Antibody Fv variants against a Paenibacillus sigma-70 region 2 protein

Target, an RNA polymerase sigma-70 region 2 domain-containing protein from Paenibacillus (residues unprefixed): MDTDELIELVRLHGKSIYGFCYKLTGNKEDTDDLYQETFLKAVKLRPKMDASRNPKAFLISIAIRLHDRRAFGRSAVSGCV

Starting Fv (heavy chain H:, light chain L:, each numbered sequentially): VH: QVQLVQSGAEVKKPGSSVKVSCKASGGTSRALVISWVRQAPGQGLEWMGWIVNLGGIPNYAQKFQGRVIITADESSNTAYMELNSLKSEDTAVYYCAKLEFKRDKKNPDSYVFVLDIWGQGTMVTVSS VL: DIVLTQTPLSLPVSLGDQASISCRSSQSTVDDDDDGYIHWYLQKPGQSPKLLIYKDSNRASGVPDRFSGSGSGTDFTLKISRVEAEDLGVYFCSQITPDFRATFGAGTKLELK

The two are predicted to dock like this:
């Protein structure tokens, strides 16, 4: 893992992506997990993200993909029904 | 079971702008990823850009960068596409389409996102 | 930038014929989910495109089994085993990038001889 690359991405985009992850999940625990996974995936995909020339939209697409893969598990976390 | 309903046909003069709406109904997802795709008469499909209704961050095709503005209103589940400085070659049907998560039937650990649900289309005619 | 090349651009058939439509992608990479897979649409006159096949070979809901998709790498094929009148229209192949950018082939018009 390239720690410097991760730190730079979080510094540039962290606040906006955290807010987006919170809108997706609705709670802090799930937001923190989604946020972390989003940026870890972004480091792996850095060349494609740089080529897109729209890193914020690219990060949002990563968050949506990860969130939708986990969607069924989230209803169990709420404990309702 | 999401349905996309678009605003009505428009006739515009060159140099003006058009704003087409796309309202999503019947869905339960918080995030709606809406793409805009146009089709000139007798021609193929041309992707213009996408937006998610949460956060309002658009992503544009390079061809339309600077002329298209895509926005979304989370409270009304409506996306908008505005095309400026219209020319006759912008005459087309403009579609909105929702990006859907779908699993592979043979391998449920594999999946895709695909444009599955389409609006009815909005004819925009640009003529003198 | 992905380019999808469809052949043929026009495919005249008789009802009951087998039809085959090709889509070639300029890029062969399938990685990190959702990259490099082909989707197929049918657009009938005056209608919106309708999804037929997703992820190369998966039939969408309500699509009859006479439609099949296959292929890998850069070369993909849609086959119709016995063409019916309701199958006439324009077929598009499509790919979506990891950041949700869509690309479409130019289309193949399936029409009666």
């Amino acid at each position: 893992m390239d720690t410097d690359e991760l730190i730079e991405l979080v510094r540039l985009h962290g606040k906006s992506i955290y807010g987006f992850c919170y809108k997706l999940t609705g709670n802090k625990e799930d937001t923190d997990d989604l946020y972390q996974e989003t940026f870890l995936k972004a480091v792996k995909l850095r060349p494609k993200m740089d080529a897109s020339r729209n890193p914020k939209a690219f990060l949002i697409s990563i968050a949506i993909r990860l969130h939708d893969r986990r969607a069924f598990g989230r209803s169990a976390v709420s404990g309702c029904v | 079971q999401v349905q996309l309903v678009q605003s009505g046909a428009e006739v515009k003069k060159p140099g003006s702008s058009v704003k087409v709406s796309c309202k999503a109904s019947g869905g339960t997802s918080r995030a709606l990823v809406i793409s805009w795709v146009r089709q000139a008469p007798g021609q193929g499909l041309e992707w213009m850009g996408w937006i998610v209704n949460l956060g309002g961050i658009p992503n544009y095709a390079q061809k339309f960068q600077g002329r298209v503005i895509i926005t979304a209103d989370e409270s009304s589940n409506t996306a908008y596409m505005e095309l400026n400085s219209l020319k006759s070659e912008d005459t087309a049907v403009y579609y909105c389409a929702k990006l859907e998560f779908k699993r592979d039937k043979k391998n449920p650990d594999s999946y895709v996102f695909v444009l599955d649900i389409w609006g009815q289309g909005t004819m925009v005619t640009v003529s003198s | 930038d992905i380019v999808l090349t469809q052949t043929p651009l026009s495919l005249p058939v008789s009802l009951g014929d087998q039809a085959s439509i090709s889509c070639r992608s300029s890029q062969s990479t399938v990685d990190d989910d959702d990259d490099g897979y082909i989707h197929w649409y049918l657009q009938k006159p005056g209608q919106s495109p309708k999804l037929l096949i997703y992820k190369d070979s998966n039939r969408a809901s309500g699509v009859p089994d006479r439609f099949s998709g296959s292929g890998s790498g850069t070369d993909f094929t849609l086959k119709i085993s016995r063409v019916e009148a309701e199958d006439l229209g324009v077929y598009f192949c499509s790919q979506i990038t990891p950041d949700f950018r869509a690309t479409f082939g130019a289309g193949t018009k399936l029409e009666l001889k």

All structures and binding outcomes here are computed predictions, not measurements.

1. H:D109→Y alters a CDR-H3 residue with no lasting target contact. Predicted affinity is essentially unchanged, and the starting design remains the parent sequence. The tyrosine only grazes V77, probably too lightly to matter, and L:D34 stops packing against R65.

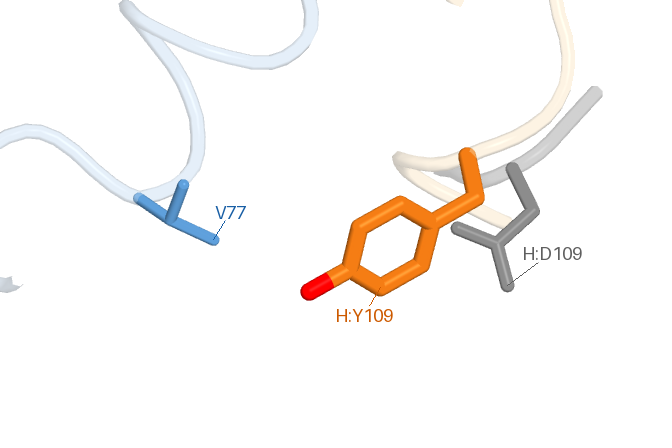
H:D109→Y near V77, with the old side chain gray, the new one orange and target residues blue. Each close-up shows one of several predicted models, with close polar atoms joined by dashes; the discussion ignores those that don't recur across predictions.

2. H:P58→I + H:R103→Q + L:D99→K changes a CDR-H2 proline that brushes N54 and A57, a CDR-H3 arginine that brushes F72, and a CDR-L3 aspartate lying against F58. The variant ranks far worse. It cannot be placed reliably on the target, so its contacts are unknown. A lysine near the basic K48 and R53 may be repelled, but the mutations are not separated here.

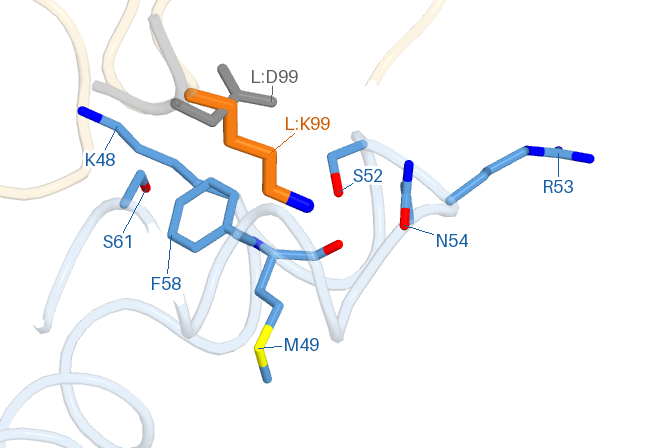
L:D99→K near K48, R53 and F58, with the variant laid onto the earlier pose.

3. H:R30→W replaces the CDR-H1 arginine that hydrogen-bonds to the backbone of K23. This variant is predicted to bind far worse, and no dependable binding mode emerges. A bulky, rigid indole probably cannot reach that backbone as a long, flexible donor can.

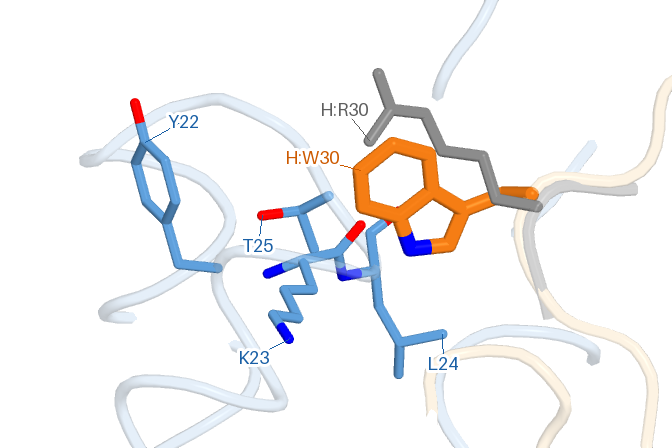
H:R30→W beside K23 and L24, with the variant laid onto the earlier pose.

4. H:V52→I enlarges a CDR-H2 residue seated against F20 and I64. The modelled interaction gets weaker. Isoleucine touches the same residues, so the contacts do not explain the loss, though this hydrophobic patch may lack room for the extra carbon.

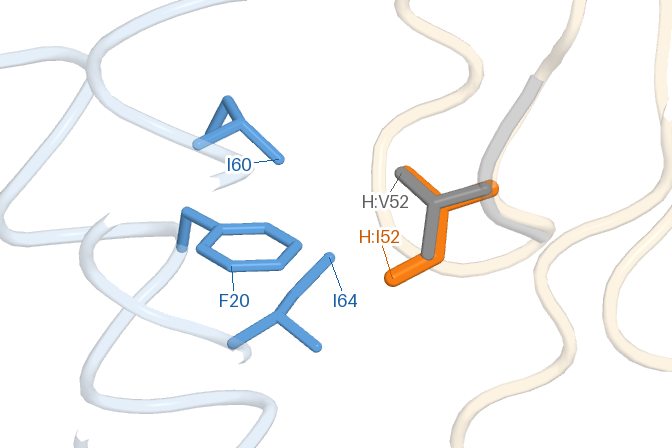
H:V52→I with F20, I60 and I64.

5. H:L32→Y + H:P58→S + L:D34→E changes a CDR-H1 leucine without steady target contact, the proline brushing N54 and A57, and a CDR-L1 aspartate that lies against R65 and forms a salt bridge with it. The variant is predicted to bind better and becomes the parent sequence. H:Y32 stays off the target and H:S58 remains in light contact, while L:E34 bridges to both R65 and R69. Glutamate's longer reach is a plausible cause, although no variant isolates it.

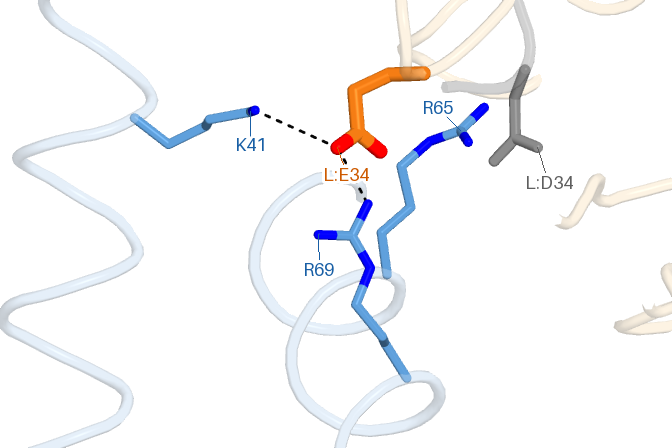
L:D34→E with R65 and R69, with the old binder laid onto the new pose.

6. H:L54→V + L:D35→L + L:D99→I alters a CDR-H2 leucine resting on K23, a CDR-L1 aspartate paired with K48, and the aspartate against F58. Predicted affinity is lower. H:V54 touches F20 and K23, and L:I99 touches F58 and S61, but L:L35 loses contact and the H:N59 hydrogen bond to N54 disappears. Removing acidic groups from a basic surface may cost more than the added packing returns.

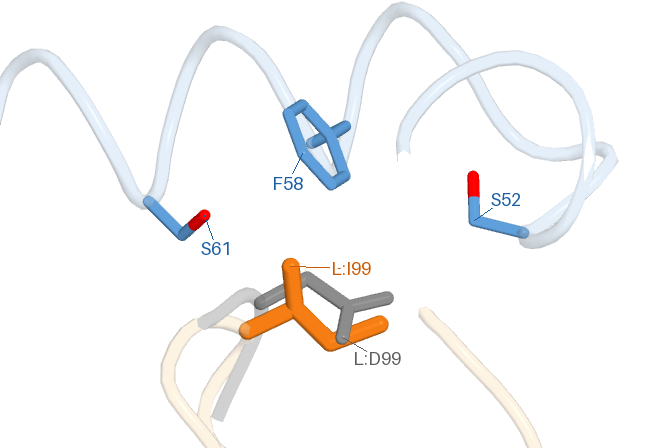
L:D99→I with S52, F58 and S61.

7. H:L54→F + H:I57→P changes the leucine on K23 and a CDR-H2 isoleucine lying across K56, A57 and I60. The pair underperforms in silico. Phenylalanine spreads over F20, K23 and L24, proline keeps the isoleucine's partners, and H:W50 gains contact with S61. However, hydrogen bonds from H:N59 to N54 and from the L:P98 backbone to S61 are lost, suggesting that the reshaped loop shifts the fit.

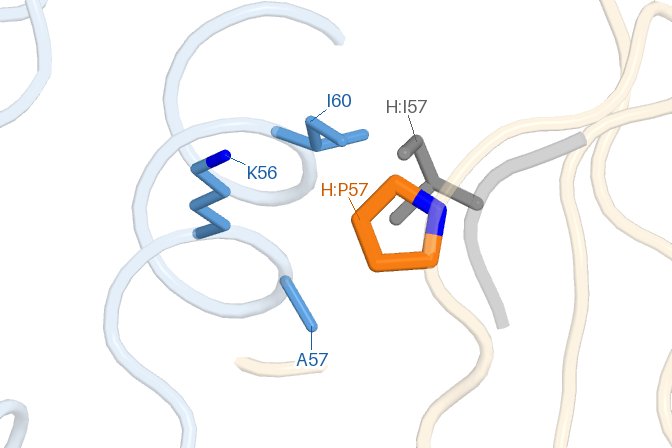
H:I57→P with K56, A57 and I60.

8. H:N59→L + H:F101→P + H:Y111→W replaces a CDR-H2 asparagine that bonds to N54 and touches A57, a CDR-H3 phenylalanine against D68, R69 and F72, and a CDR-H3 tyrosine that lies on R69 and hydrogen-bonds to it. The variant ranks worse. Leucine touches N54 and A57 without bonding, proline only skims D68 and F72, and tryptophan moves to F72. A new bond from L:R101 to the S52 backbone apparently does not offset these losses.

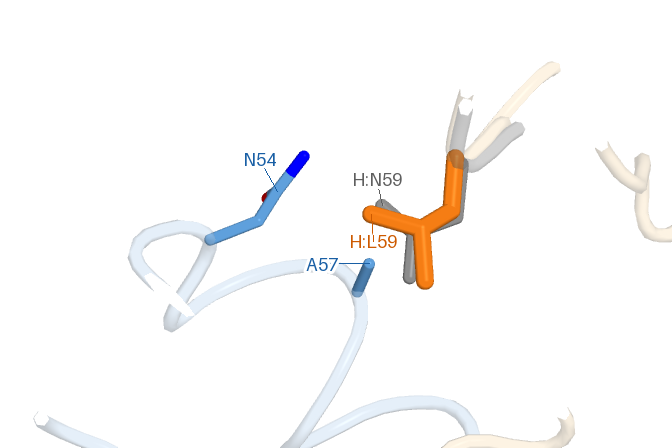
H:N59→L with N54 and A57.

9. H:R103→Q, now on its own, neutralizes an arginine resting against F72. The modelled interaction gets stronger, and the mutation enters the parent sequence. Glutamine keeps the F72 contact, and the only addition is an unfavorable approach of L:R101 to R53, so contacts do not account for the gain. Less positive charge near an arginine-rich helix may help. The result also suggests that this mutation alone did not cause the loss in variant 2.

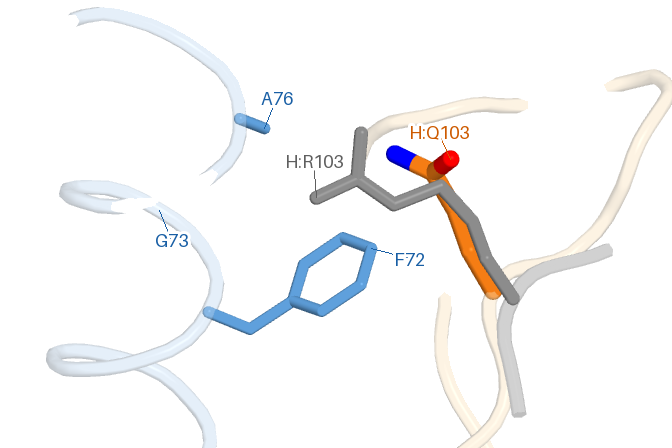
H:R103→Q with F72, G73 and A76.

10. H:F101→Y + H:F113→Y adds hydroxyls to two CDR-H3 rings, the first against R69 and F72 and the second against R65 and D68. Predicted affinity is higher, and both mutations join the parent sequence. H:Y101 lies on D68 and F72, while H:Y113 stays on R65 and hydrogen-bonds to D68. L:E34 regains a salt bridge to R65, though H:Q103 leaves F72 and H:Y111 leaves R69. Tyrosine plausibly suits this charged helix by combining packing with a polar tip, but the credit belongs to the pair.

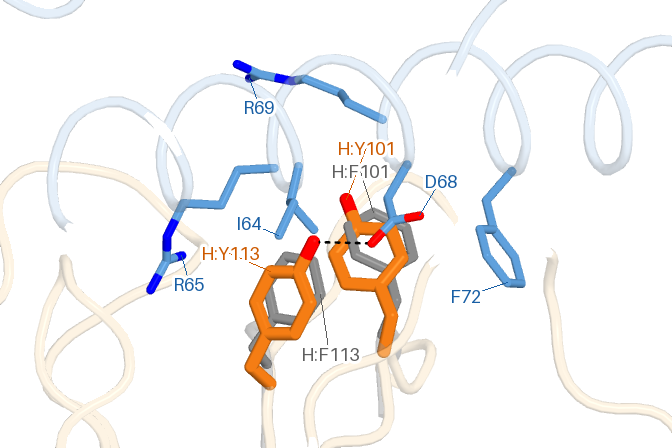
H:F101→Y + H:F113→Y with R65, D68, R69 and F72.

11. H:N59→L + H:Y111→S removes the amide bonded to N54 and a ring that now rests on F72. This combination is predicted to bind worse. Leucine again only packs against N54 and A57, and serine just reaches R69. The H:S58 backbone bond to N54 and the L:D1 salt bridge to R53 also disappear. These losses seem to outweigh gains elsewhere, including an H:E74 salt bridge to K23.

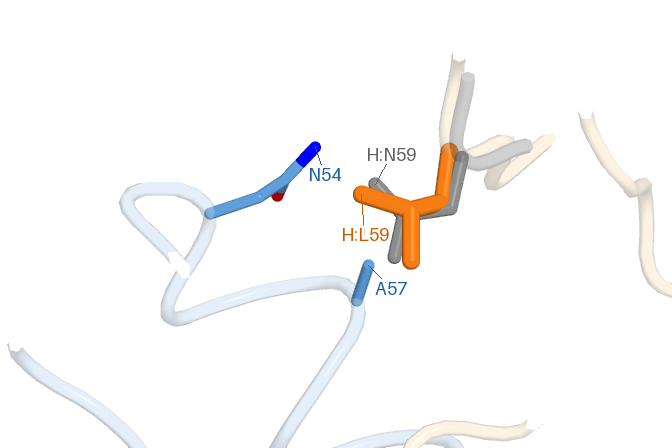
H:N59→L beside N54 and A57.

12. H:L54→M swaps the leucine, now against F20 and K23, for a more flexible side chain. The variant ranks level with the parent sequence, which is kept. Methionine holds the same contacts, and H:E74 pairs with K23. A similarly sized nonpolar residue appears to serve equally well here.

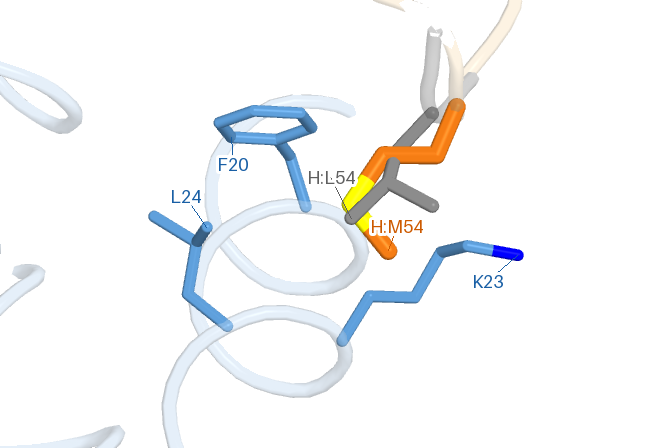
H:L54→M with F20, K23 and L24.

13. H:R30→K revisits the arginine bonded to the K23 backbone. Predicted affinity hardly moves, and the parent sequence stands. Lysine preserves the bond, although L:P98 loses its F58 contact and its backbone bond to S61. Together with variant 3, this points to a need for a long, flexible donor rather than arginine specifically.

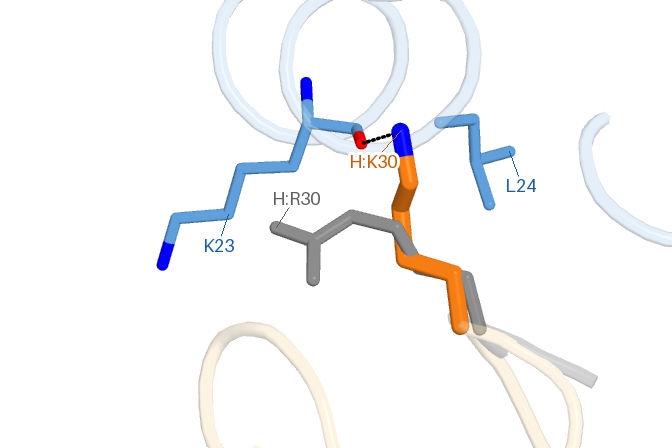
H:R30→K with K23 and L24.

14. H:V52→P + H:Y101→V + L:P98→R changes the valine on F20 and I64, the tyrosine on D68 and F72, and a CDR-L3 proline that touches K48 and F58 and bonds through its backbone to S61 and R65. The modelled interaction is about as strong as before, so the parent sequence is retained. H:P52 keeps only F20, and H:V101 grazes D68. L:R98 lies along L45, F58 and R65, keeping the backbone bond to R65 but bringing like charges together, while L:T97 loses its own bond there. New backbone bonds from H:L54 to K23 and H:G56 to K56 may compensate.

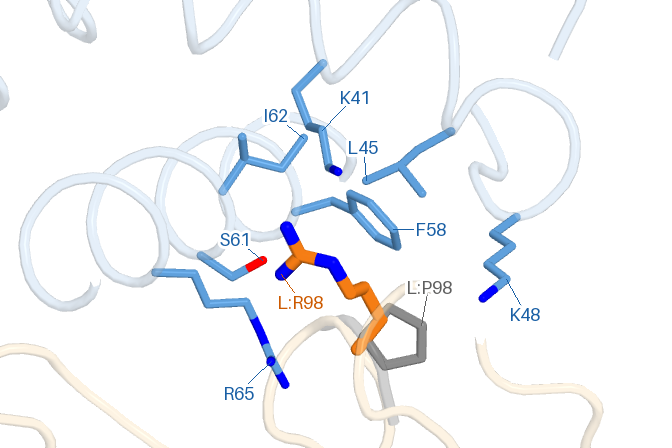
L:P98→R with L45, F58, S61 and R65.

15. H:Y113→V + L:D33→Y + L:F100→D replaces the tyrosine engaging R65 and D68, a CDR-L1 aspartate brushing R69, and a CDR-L3 phenylalanine set against S61, I64 and R65. The variant underperforms in silico by a wide margin. Valine keeps R65 but not the D68 bond, and L:Y33 settles on K44, L45 and K48. L:D100 bonds to S61 and pairs with R65 but no longer covers I64. H:N59 also releases N54, and L:D1 releases R53. The new contacts probably cannot replace two aromatic rings at the center of the site.

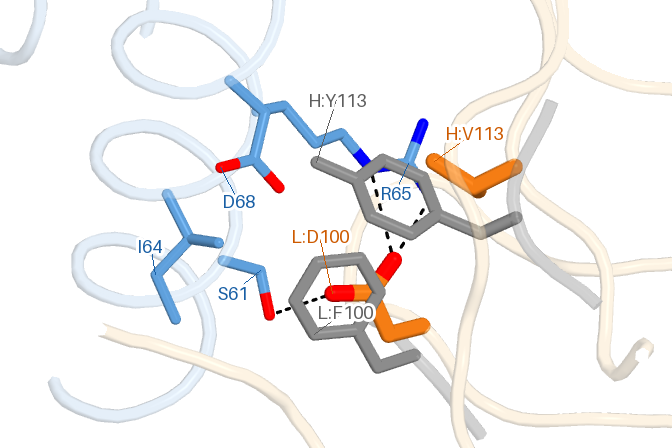
L:F100→D + H:Y113→V with S61, I64, R65 and D68.

16. H:N59→Q + H:Y101→G lengthens the amide bonded to N54 and removes the ring on D68 and F72. The variant ranks worse. Glutamine touches only A57, and glycine scarcely meets F72. Either could be responsible, but every H:N59 replacement tried loses the N54 bond and belongs to a lower-ranked variant, suggesting that asparagine's length and polarity both matter.

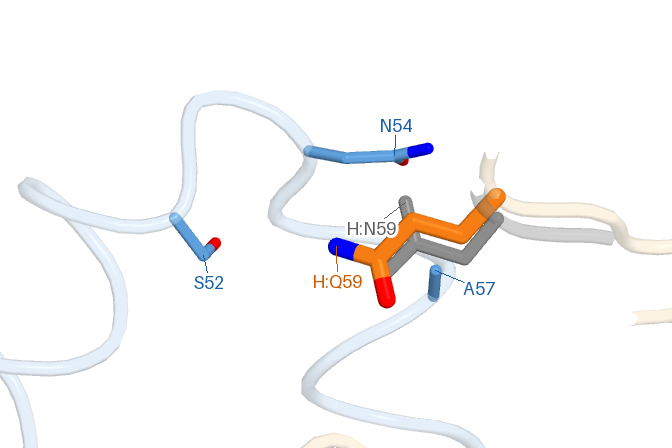
H:N59→Q with S52, N54 and A57.

The best design is variant 10, which carries H:L32→Y + H:P58→S + H:F101→Y + H:R103→Q + H:F113→Y + L:D34→E. It is predicted to bind far better than the starting design, with a confidently modelled interface.

Final sequence: VH: QVQLVQSGAEVKKPGSSVKVSCKASGGTSRAYVISWVRQAPGQGLEWMGWIVNLGGISNYAQKFQGRVIITADESSNTAYMELNSLKSEDTAVYYCAKLEYKQDKKNPDSYVYVLDIWGQGTMVTVSS VL: DIVLTQTPLSLPVSLGDQASISCRSSQSTVDDDEDGYIHWYLQKPGQSPKLLIYKDSNRASGVPDRFSGSGSGTDFTLKISRVEAEDLGVYFCSQITPDFRATFGAGTKLELK

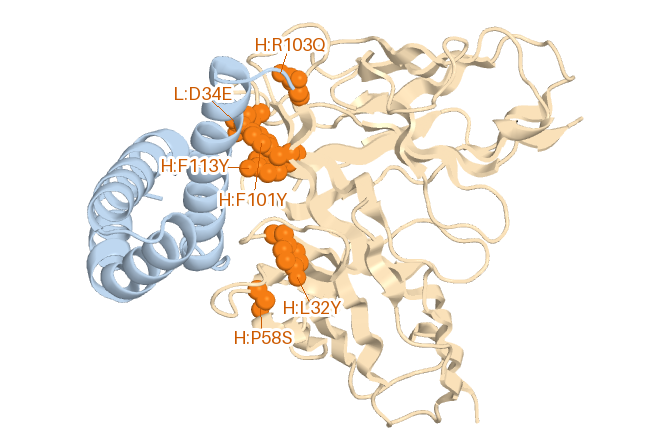
The final complex, with the target pale blue, the binder pale orange and side chains that differ from the start as orange spheres.

The predictions favor aromatic residues along the target helix from S61 to F72: L:F100 over S61, I64 and R65, H:Y113 bonding to D68, and H:Y101 and H:Y111 against F72. They also favor acidic groups facing the target's basic side chains, with L:E34 and L:D35 at R65, L:D31 at K48 and L:D1 at R53, and neutral glutamine over arginine at H:103. R65 is further held by the backbone of L:T97 and L:P98.

Around F20, K23 and I60, modest nonpolar residues suit the model: valine at H:52, leucine or methionine at H:54, and isoleucine at H:57. Nearby polar anchors are arginine or lysine at H:30 for the K23 backbone and asparagine at H:59 for N54. The clearest things to avoid are tryptophan at H:30 and isoleucine at H:52. Evidence from combined mutations also weighs against replacing H:N59, removing the acidic groups at L:35 and L:99, or giving up the rings at L:100 and H:113.